# Mutations at the interface of a nanobody and a cyclic nucleotide-binding domain

The starting design was a 120-residue nanobody modelled against a cyclic nucleotide-binding domain-containing protein from Verrucomicrobiota, lying across the target's N-terminal loop and a helical patch. All structures and changes in binding described here were computed rather than measured, and may not hold in reality.

Target sequence: MKLPNIFTDSSKIRSFEAGETIFKAGDPGTEMFIVHEGEVDITIHGKVVETVNEDHFFGELALIDEAPRSADAVARTACKLVPLNQREFTFLVDEIPFFALRVMKVLADRLRKADKVNF

Starting nanobody, numbered sequentially along the chain: ELQLVESGGGLVQAGGSLTVSCAASGYYFDFYSPGWSRQAPGKERELVAGINPDGSTDYADTVKGRFTISRDNAKNTLYLQMNSLKPEDTAMYYCAALATLPPSIKVFYWGQGTQVTVSG

The predicted pose of the binder on its target:
Amino acid sequence: MKLPNIFTDSSKIRSFEAGETIFKAGDPGTEMFIVHEGEVDITIHGKVVETVNEDHFFGELALIDEAPRSADAVARTACKLVPLNQREFTFLVDEIPFFALRVMKVLADRLRKADKVNF
Amino acid sequence: ELQLVESGGGLVQAGGSLTVSCAASGYYFDFYSPGWSRQAPGKERELVAGINPDGSTDYADTVKGRFTISRDNAKNTLYLQMNSLKPEDTAMYYCAALATLPPSIKVFYWGQGTQVTVSG
């Protein structure tokens, strides 16, 4: 079976220049982001607490618990992001169930890191 | 998961018209880029028509101007209107749907097909 090149995967990409703010703490959050290209700094009170690299994600807590953004997200380099709303997230889980496990593993790792820093 | 079931095939005389339909099951049909393919006996399956993610349509050169693809997301249904049918259009017609998922995973679903036979 041959499919024509009429199916593309780039229509959802959102681009940012280095130094550009993606969102600020306190903003309403309706999307998480997967980093397709580049790097994103997560900052709290002006301090970088994490740099998110390609094939990783950020902004998921606002999507999961529907709370305002808990940190600033700033493009460290020029970056290309894939935004996901809740329906797109559940669609991914429906098609690729291991995506849910990947998200949970990242959250578990972030929780373990936070515990070590607090003590 | 998406399931696709085609219907509306049959026998039609050359020069005639026929509409084939594809019923999609699943909550997420609107996330897929659907299309129609066909396979004549002894030939490779070929794409006939598709709807791009931006809503634009594309057609194989052999059917352009004669076939029209459309979708109704409220009814989870894809259509292929076939006009000015030729014996060369005789084939099994398959409904298809493609989604591209982050980071770049392609997911495909196909129906079981509906036979279109053009006589004369």

In CDR1, Tyr28, Phe31 and Tyr32 gathered around target Phe91, while Asp30 formed a salt bridge with target Arg87. CDR3 reached the same helical patch and the neighbouring strands. Framework residues Arg45, Leu47 and Trp110 rested against the target's N-terminal loop.

## Leu101→Val, Pro102→Arg and Pro103→Lys

In CDR3, Leu101 lay against target Phe91, Leu92, Glu95 and Ile96, Pro102 met target Ile34, Val82 and Leu92, and Pro103 grazed target His36 and Asp55. Mutating all three sent computed binding sharply down, and no reliable pose emerged. Shortening the leucine while adding two positive charges probably suited this largely hydrophobic surface poorly.

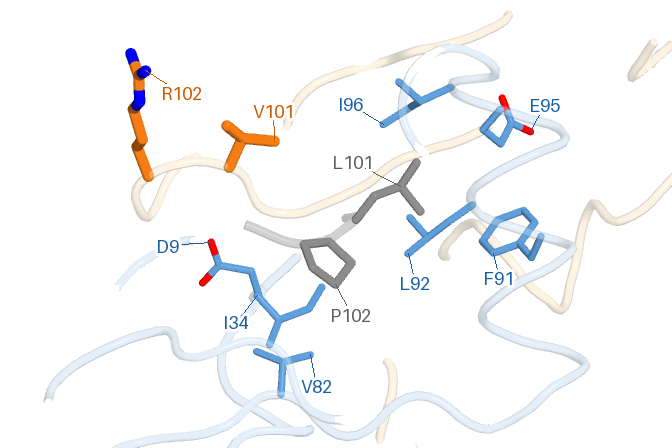
Leu101→Val and Pro102→Arg are overlaid on the earlier pose, with old side chains gray, new ones orange and target residues, including Val82, Phe91 and Leu92, blue. In every panel, a dashed line is a polar contact in that particular model; the text counts only contacts that most of the models share.

## Tyr28→Trp

Tyr28 in CDR1 contacted target Arg87, Thr90, Phe91 and Asp94, and hydrogen-bonded to Thr90. With tryptophan there, computed binding fell steeply. The variant could not be placed with confidence, perhaps because the larger ring fitted the helix poorly and lacked tyrosine's hydroxyl.

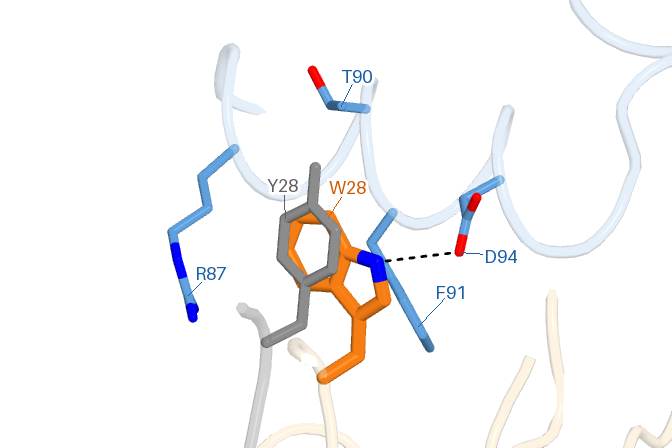
Tyr28→Trp is shown with target Arg87, Thr90, Phe91 and Asp94.

## Ser33→Gly

This mutation removed a CDR1 side chain that rested on target Phe7. Computed binding went far down, leaving no dependable pose. Glycine may have both cost that contact and loosened the loop.

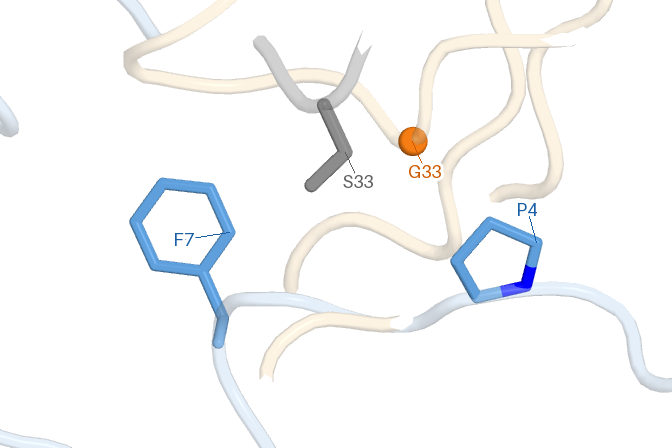
Ser33→Gly appears beside target Pro4 and Phe7.

## Pro102→Leu

Pro102, which sat against target Ile34, Val82 and Leu92, was changed to leucine. Computed binding went up, and this variant replaced the starting design as the current lead. Leucine only brushed those residues, but the adjacent Pro103 gained contacts with target Ser11 and Val82. The benefit may therefore have come from letting CDR3 settle differently while staying nonpolar.

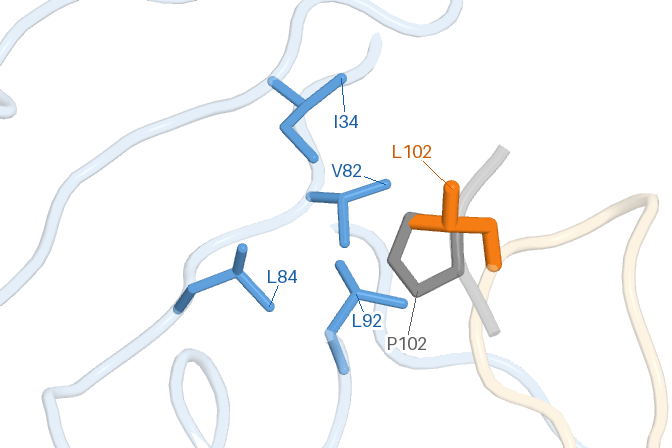
Pro102→Leu is drawn with target Ile34, Val82, Leu84 and Leu92.

## Tyr32→His

Tyr32 in CDR1 leaned on target Phe91 and hydrogen-bonded to target Glu95. Histidine brought computed binding far below that of the current lead. No trustworthy pose was obtained, but a smaller, more polar ring was plausibly a poorer partner for Phe91.

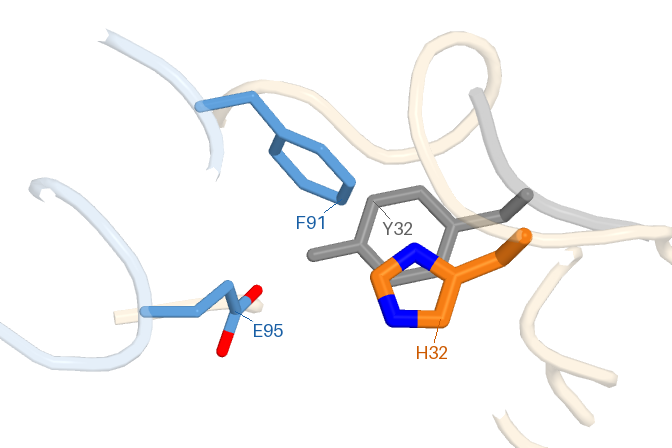
Tyr32→His is overlaid on the earlier pose, near target Phe91 and Glu95.

## Asp58→Glu

Asp58 in CDR2, in marginal contact with target Ile6, was lengthened to glutamate. Computed binding stayed about level, so the current lead was kept. Glutamate found no stable partner, suggesting that its extra reach offered little.

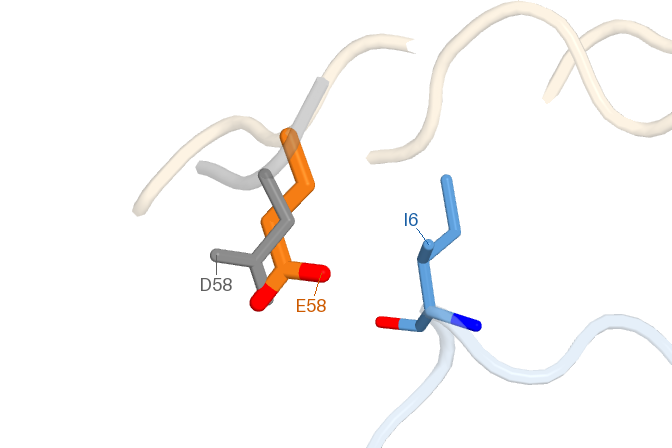
Asp58→Glu is shown with target Ile6.

## Gly50→Leu

Gly50 in CDR2 lay just within reach of target Ile6 and Phe7. A large drop in computed binding followed its mutation to leucine. The pose was uncertain, though a bulky side chain could have crowded the target's N-terminal loop.

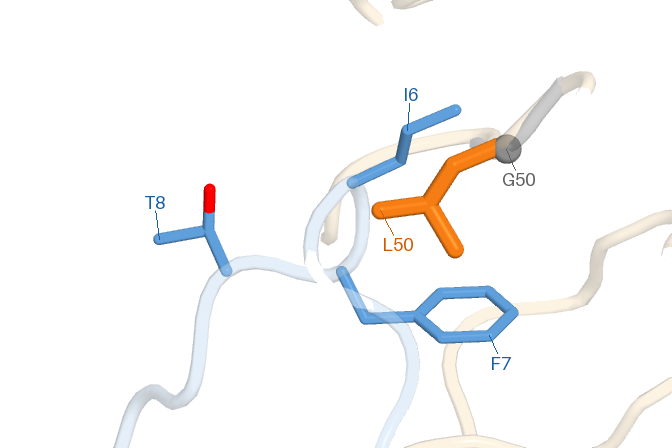
Gly50→Leu is overlaid on the earlier pose, beside target Ile6, Phe7 and Thr8.

## Pro103→Ser and Lys106→Pro

Within CDR3, Pro103 contacted target Ser11, His36 and Val82, and Lys106 skimmed target Asp9. Together, the mutations drove computed binding far down and yielded no reliable pose. Removing one proline and introducing another may have reshaped the loop, but their effects could not be separated.

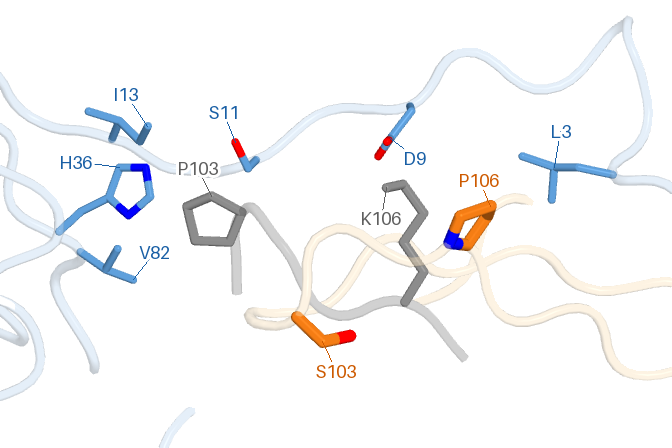
Pro103→Ser and Lys106→Pro are overlaid on the earlier pose, with target Asp9, Ser11, His36 and Val82.

## Tyr32→Phe, Gly50→Ser and Val107→Leu

This variant altered all three CDRs. Tyr32 had engaged target Phe91 and Glu95, Gly50 had grazed target Ile6 and Phe7, and Val107 had rested on target Glu95. Computed binding dropped heavily. With no convincing pose, the cause remained open, although a side chain at position 50 was again a candidate.

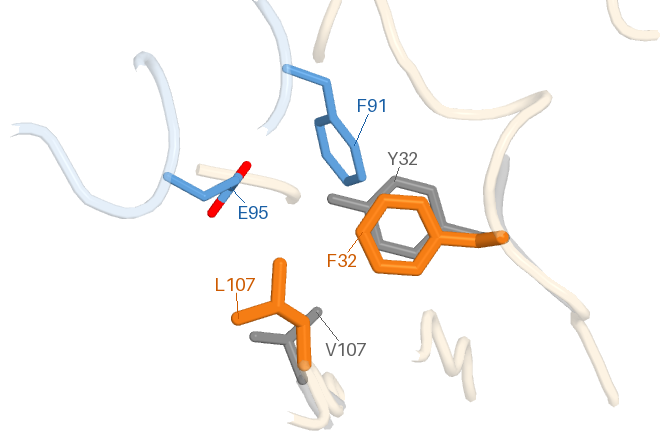
Tyr32→Phe and Val107→Leu appear with target Phe91 and Glu95.

## Tyr28→Pro and Pro53→Ala

Tyr28 spanned the target helix from Arg87 to Asp94, while Pro53 in CDR2 touched target Thr8 and Ser10. Replacing both lowered computed binding greatly, and the nanobody could not be confidently positioned. Loss of the tyrosine's packing and hydrogen bond was a likely contributor, though neither mutation was tested alone.

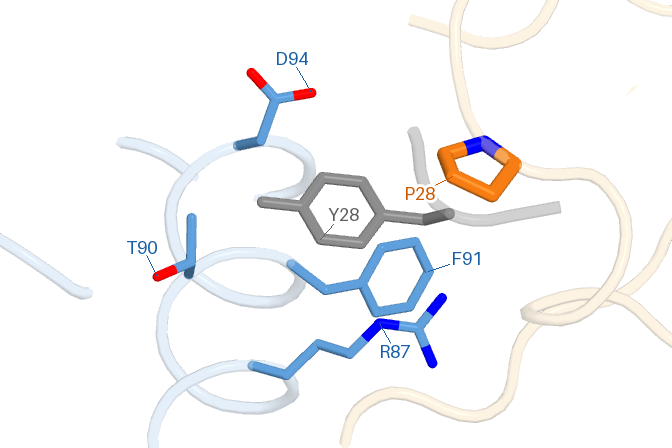
Tyr28→Pro is drawn with target Arg87, Thr90, Phe91 and Asp94.

## Gly50→Val

Valine replaced Gly50, at the edge of target Ile6 and Phe7. Computed binding plunged, with no dependable pose. Every variant with a side chain here had fared similarly, suggesting a need for glycine's small size or backbone freedom.

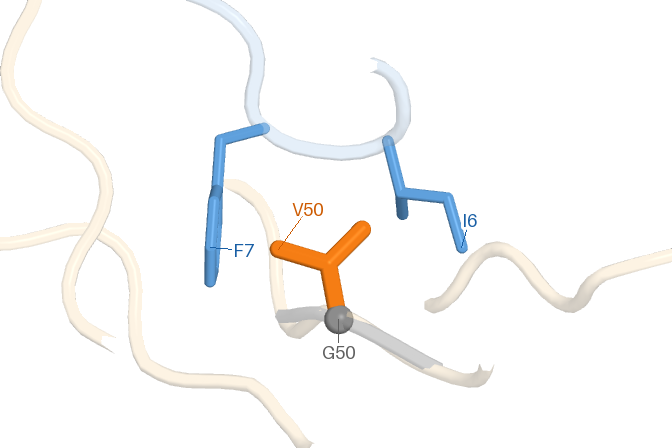
Gly50→Val is overlaid on the earlier pose, next to target Ile6 and Phe7.

## Lys106→Ile

Lys106, in light contact with target Asp9, became isoleucine. Computed binding went down. Isoleucine made no lasting contact, and the pose shifted, parting binder Leu47, Ala96 and Pro103 from target Ile6, Phe7 and Ser11, respectively. A branched hydrophobic residue probably suited the acidic neighbourhood less well than lysine.

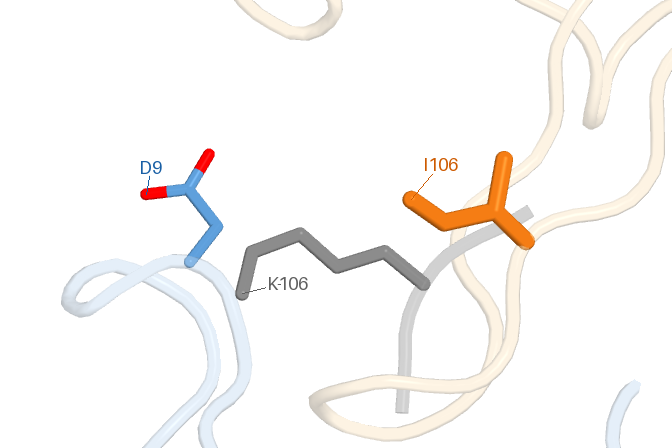
Lys106→Ile is shown with target Asp9.

## Tyr27→Arg, Tyr28→Arg and Leu101→Arg

Tyr27 in CDR1 packed against and hydrogen-bonded to target Arg87, while Tyr28 and Leu101 covered the patch around target Phe91. Three arginines took computed binding far down. In a different pose, Arg27 bonded to the backbone of target Asp94 and formed a salt bridge with target Glu95, while Arg28 had no stable partner. Arg101 touched target Phe91 and paired with both acidic residues. The new salt bridges apparently could not replace the aromatic and hydrophobic packing.

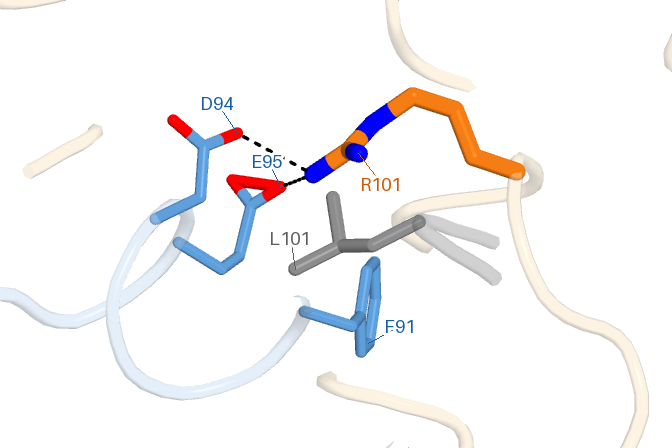
Leu101→Arg is shown with target Phe91, Asp94 and Glu95, the old binder overlaid on the new pose.

## Pro34→Leu, Lys106→Ser and Phe108→Ser

Pro34 in CDR1 grazed target Phe7, Lys106 brushed target Asp9, and Phe108 in CDR3 lay against target Phe7. Computed binding rose, making this variant the current lead, with Leu102 retained. None of the new side chains held a steady target contact. The pose shifted so that binder Glu1 gained a backbone hydrogen bond to target Glu95 and binder Leu47 met target Leu3, while binder Tyr27 lost its hold on target Arg87. The gain thus seemed indirect and could not be assigned to one mutation.

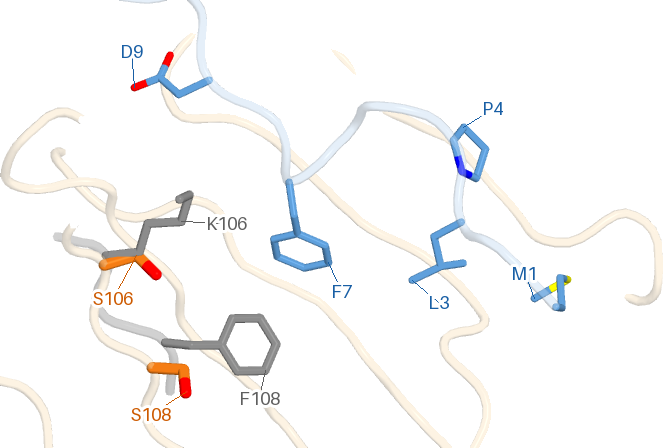
Phe108→Ser and Lys106→Ser appear with target Leu3, Pro4, Phe7 and Asp9.

## Asp58→Glu and Pro103→Gly

In the current lead, Asp58 touched target Pro4, and Pro103 contacted target Ile13, His36 and Val82. Mutating both left computed binding essentially unchanged, and neither was carried forward. Glu58 only grazed target Met1, and Gly103 had no stable contact. A shifted pose brought binder Tyr27 and Tyr28 onto target Arg87, possibly offsetting those losses.

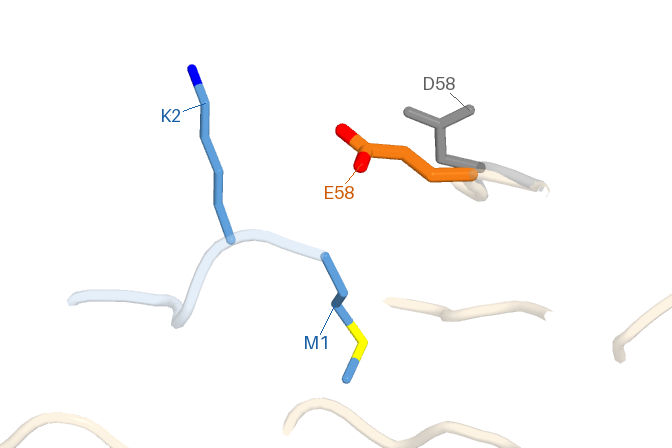
Asp58→Glu is shown with target Met1 and Lys2, the old binder overlaid on the new pose.

## Tyr32→Phe

This mutation removed the hydroxyl of Tyr32, which bonded to target Glu95, and kept the ring that met target Phe91. Computed binding hardly moved, and the current lead stood. Phenylalanine still lay against Phe91, while a shift in pose gave binder Tyr27 and Tyr28 contacts with target Arg87. Set beside the histidine variant, this suggested that the ring mattered more than the hydrogen bond, although the two were made on different leads.

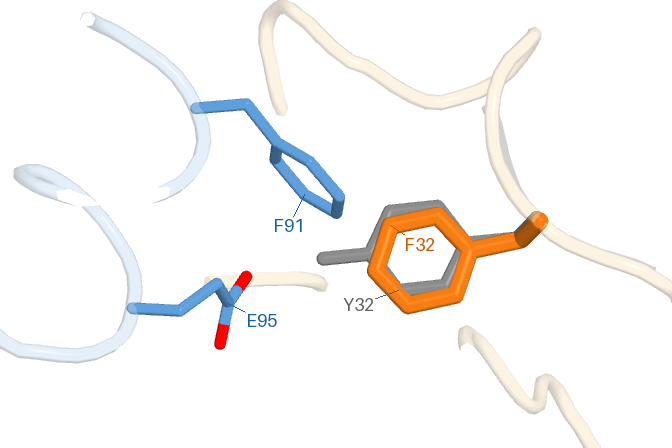
Tyr32→Phe is drawn with target Phe91 and Glu95.

## Leu34→Val and Ser106→Lys

Neither Leu34 nor Ser106 had a steady partner on the target. Shortening the first and restoring lysine at the second raised computed binding, and the variant became the current lead. Val34 lightly touched target Phe7, and Lys106 settled against target Asp9. As the pose shifted, binder Thr100 hydrogen-bonded to the same aspartate, binder Leu47 met target Pro4, and binder Tyr27 regained its backbone bond to target Arg87. Charge complementarity around Asp9 plausibly helped, though valine may also have contributed.

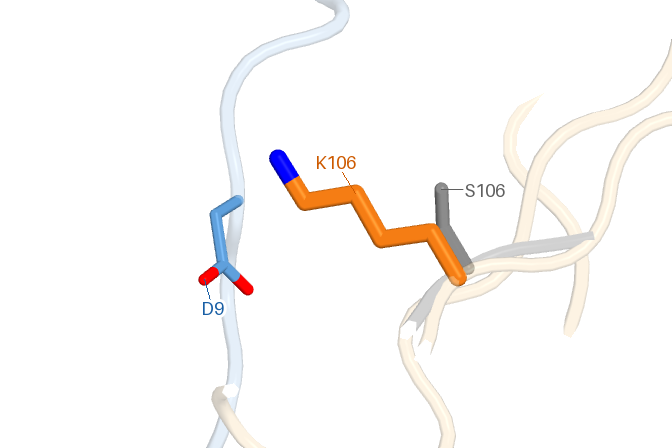
Ser106→Lys appears beside target Asp9.

## Asp58→Glu alongside Val34 and Ser108

Asp58, now resting on target Ile6, was again changed to glutamate. There was no appreciable change in computed binding, and aspartate was retained. Glutamate kept the Ile6 contact, consistent with either acidic residue serving here.

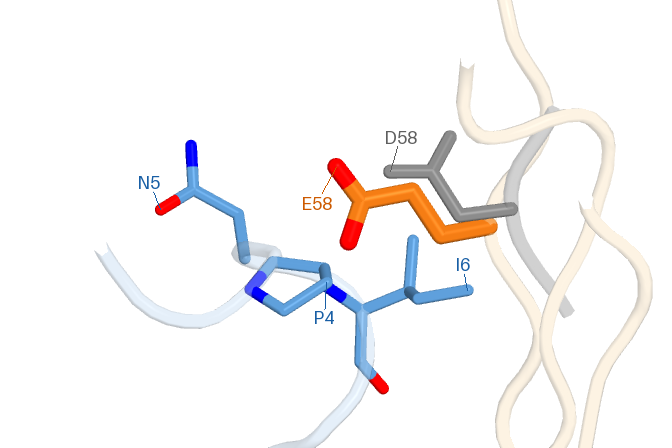
Asp58→Glu is shown with target Pro4, Asn5 and Ile6.

## Pro34→Val, Pro102→Leu and Phe108→Ser in combination

The best design overall came from the Leu34→Val and Ser106→Lys variant, and differed from the start by Pro34→Val, Pro102→Leu and Phe108→Ser. Its computed binding was far above that of the starting design, and its interface was predicted with moderate confidence.

Final sequence: ELQLVESGGGLVQAGGSLTVSCAASGYYFDFYSVGWSRQAPGKERELVAGINPDGSTDYADTVKGRFTISRDNAKNTLYLQMNSLKPEDTAMYYCAALATLLPSIKVSYWGQGTQVTVSG

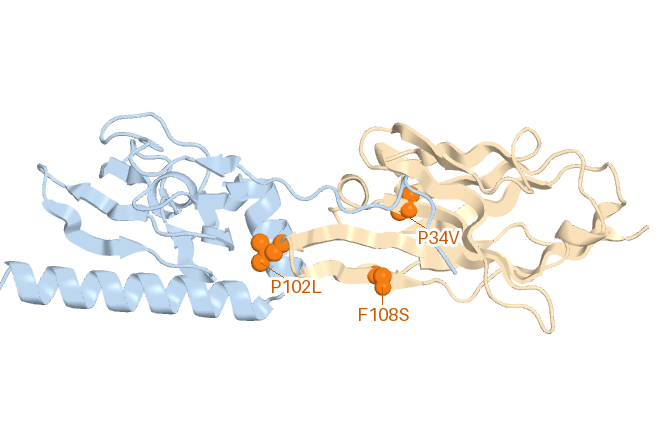
The final complex is shown with the target pale blue, the binder pale orange and the side chains that differ from the start as orange spheres.

Against this target, the predictions favored aromatic and hydrophobic side chains around target Phe91, supplied by binder Tyr28, Phe31, Leu101 and either tyrosine or phenylalanine at position 32. Polar contacts bordered this core, pairing binder Asp30 with target Arg87, binder Tyr109 with target Glu95, and binder Thr100 and Lys106 with target Asp9. Near the target's N-terminal loop, they favored keeping binder Ser33 and Gly50, while position 58 accepted either acidic residue. Leucine was preferred to proline at binder position 102, whereas Val34 and Ser108 were supported only in combination with other mutations.

The predictions argued against adding a side chain at binder position 50, and against tryptophan at 28, histidine at 32, glycine at 33 or isoleucine at 106. They also disfavored clusters of positive charge in place of the binder's aromatic and nonpolar contacts, even where new salt bridges could form.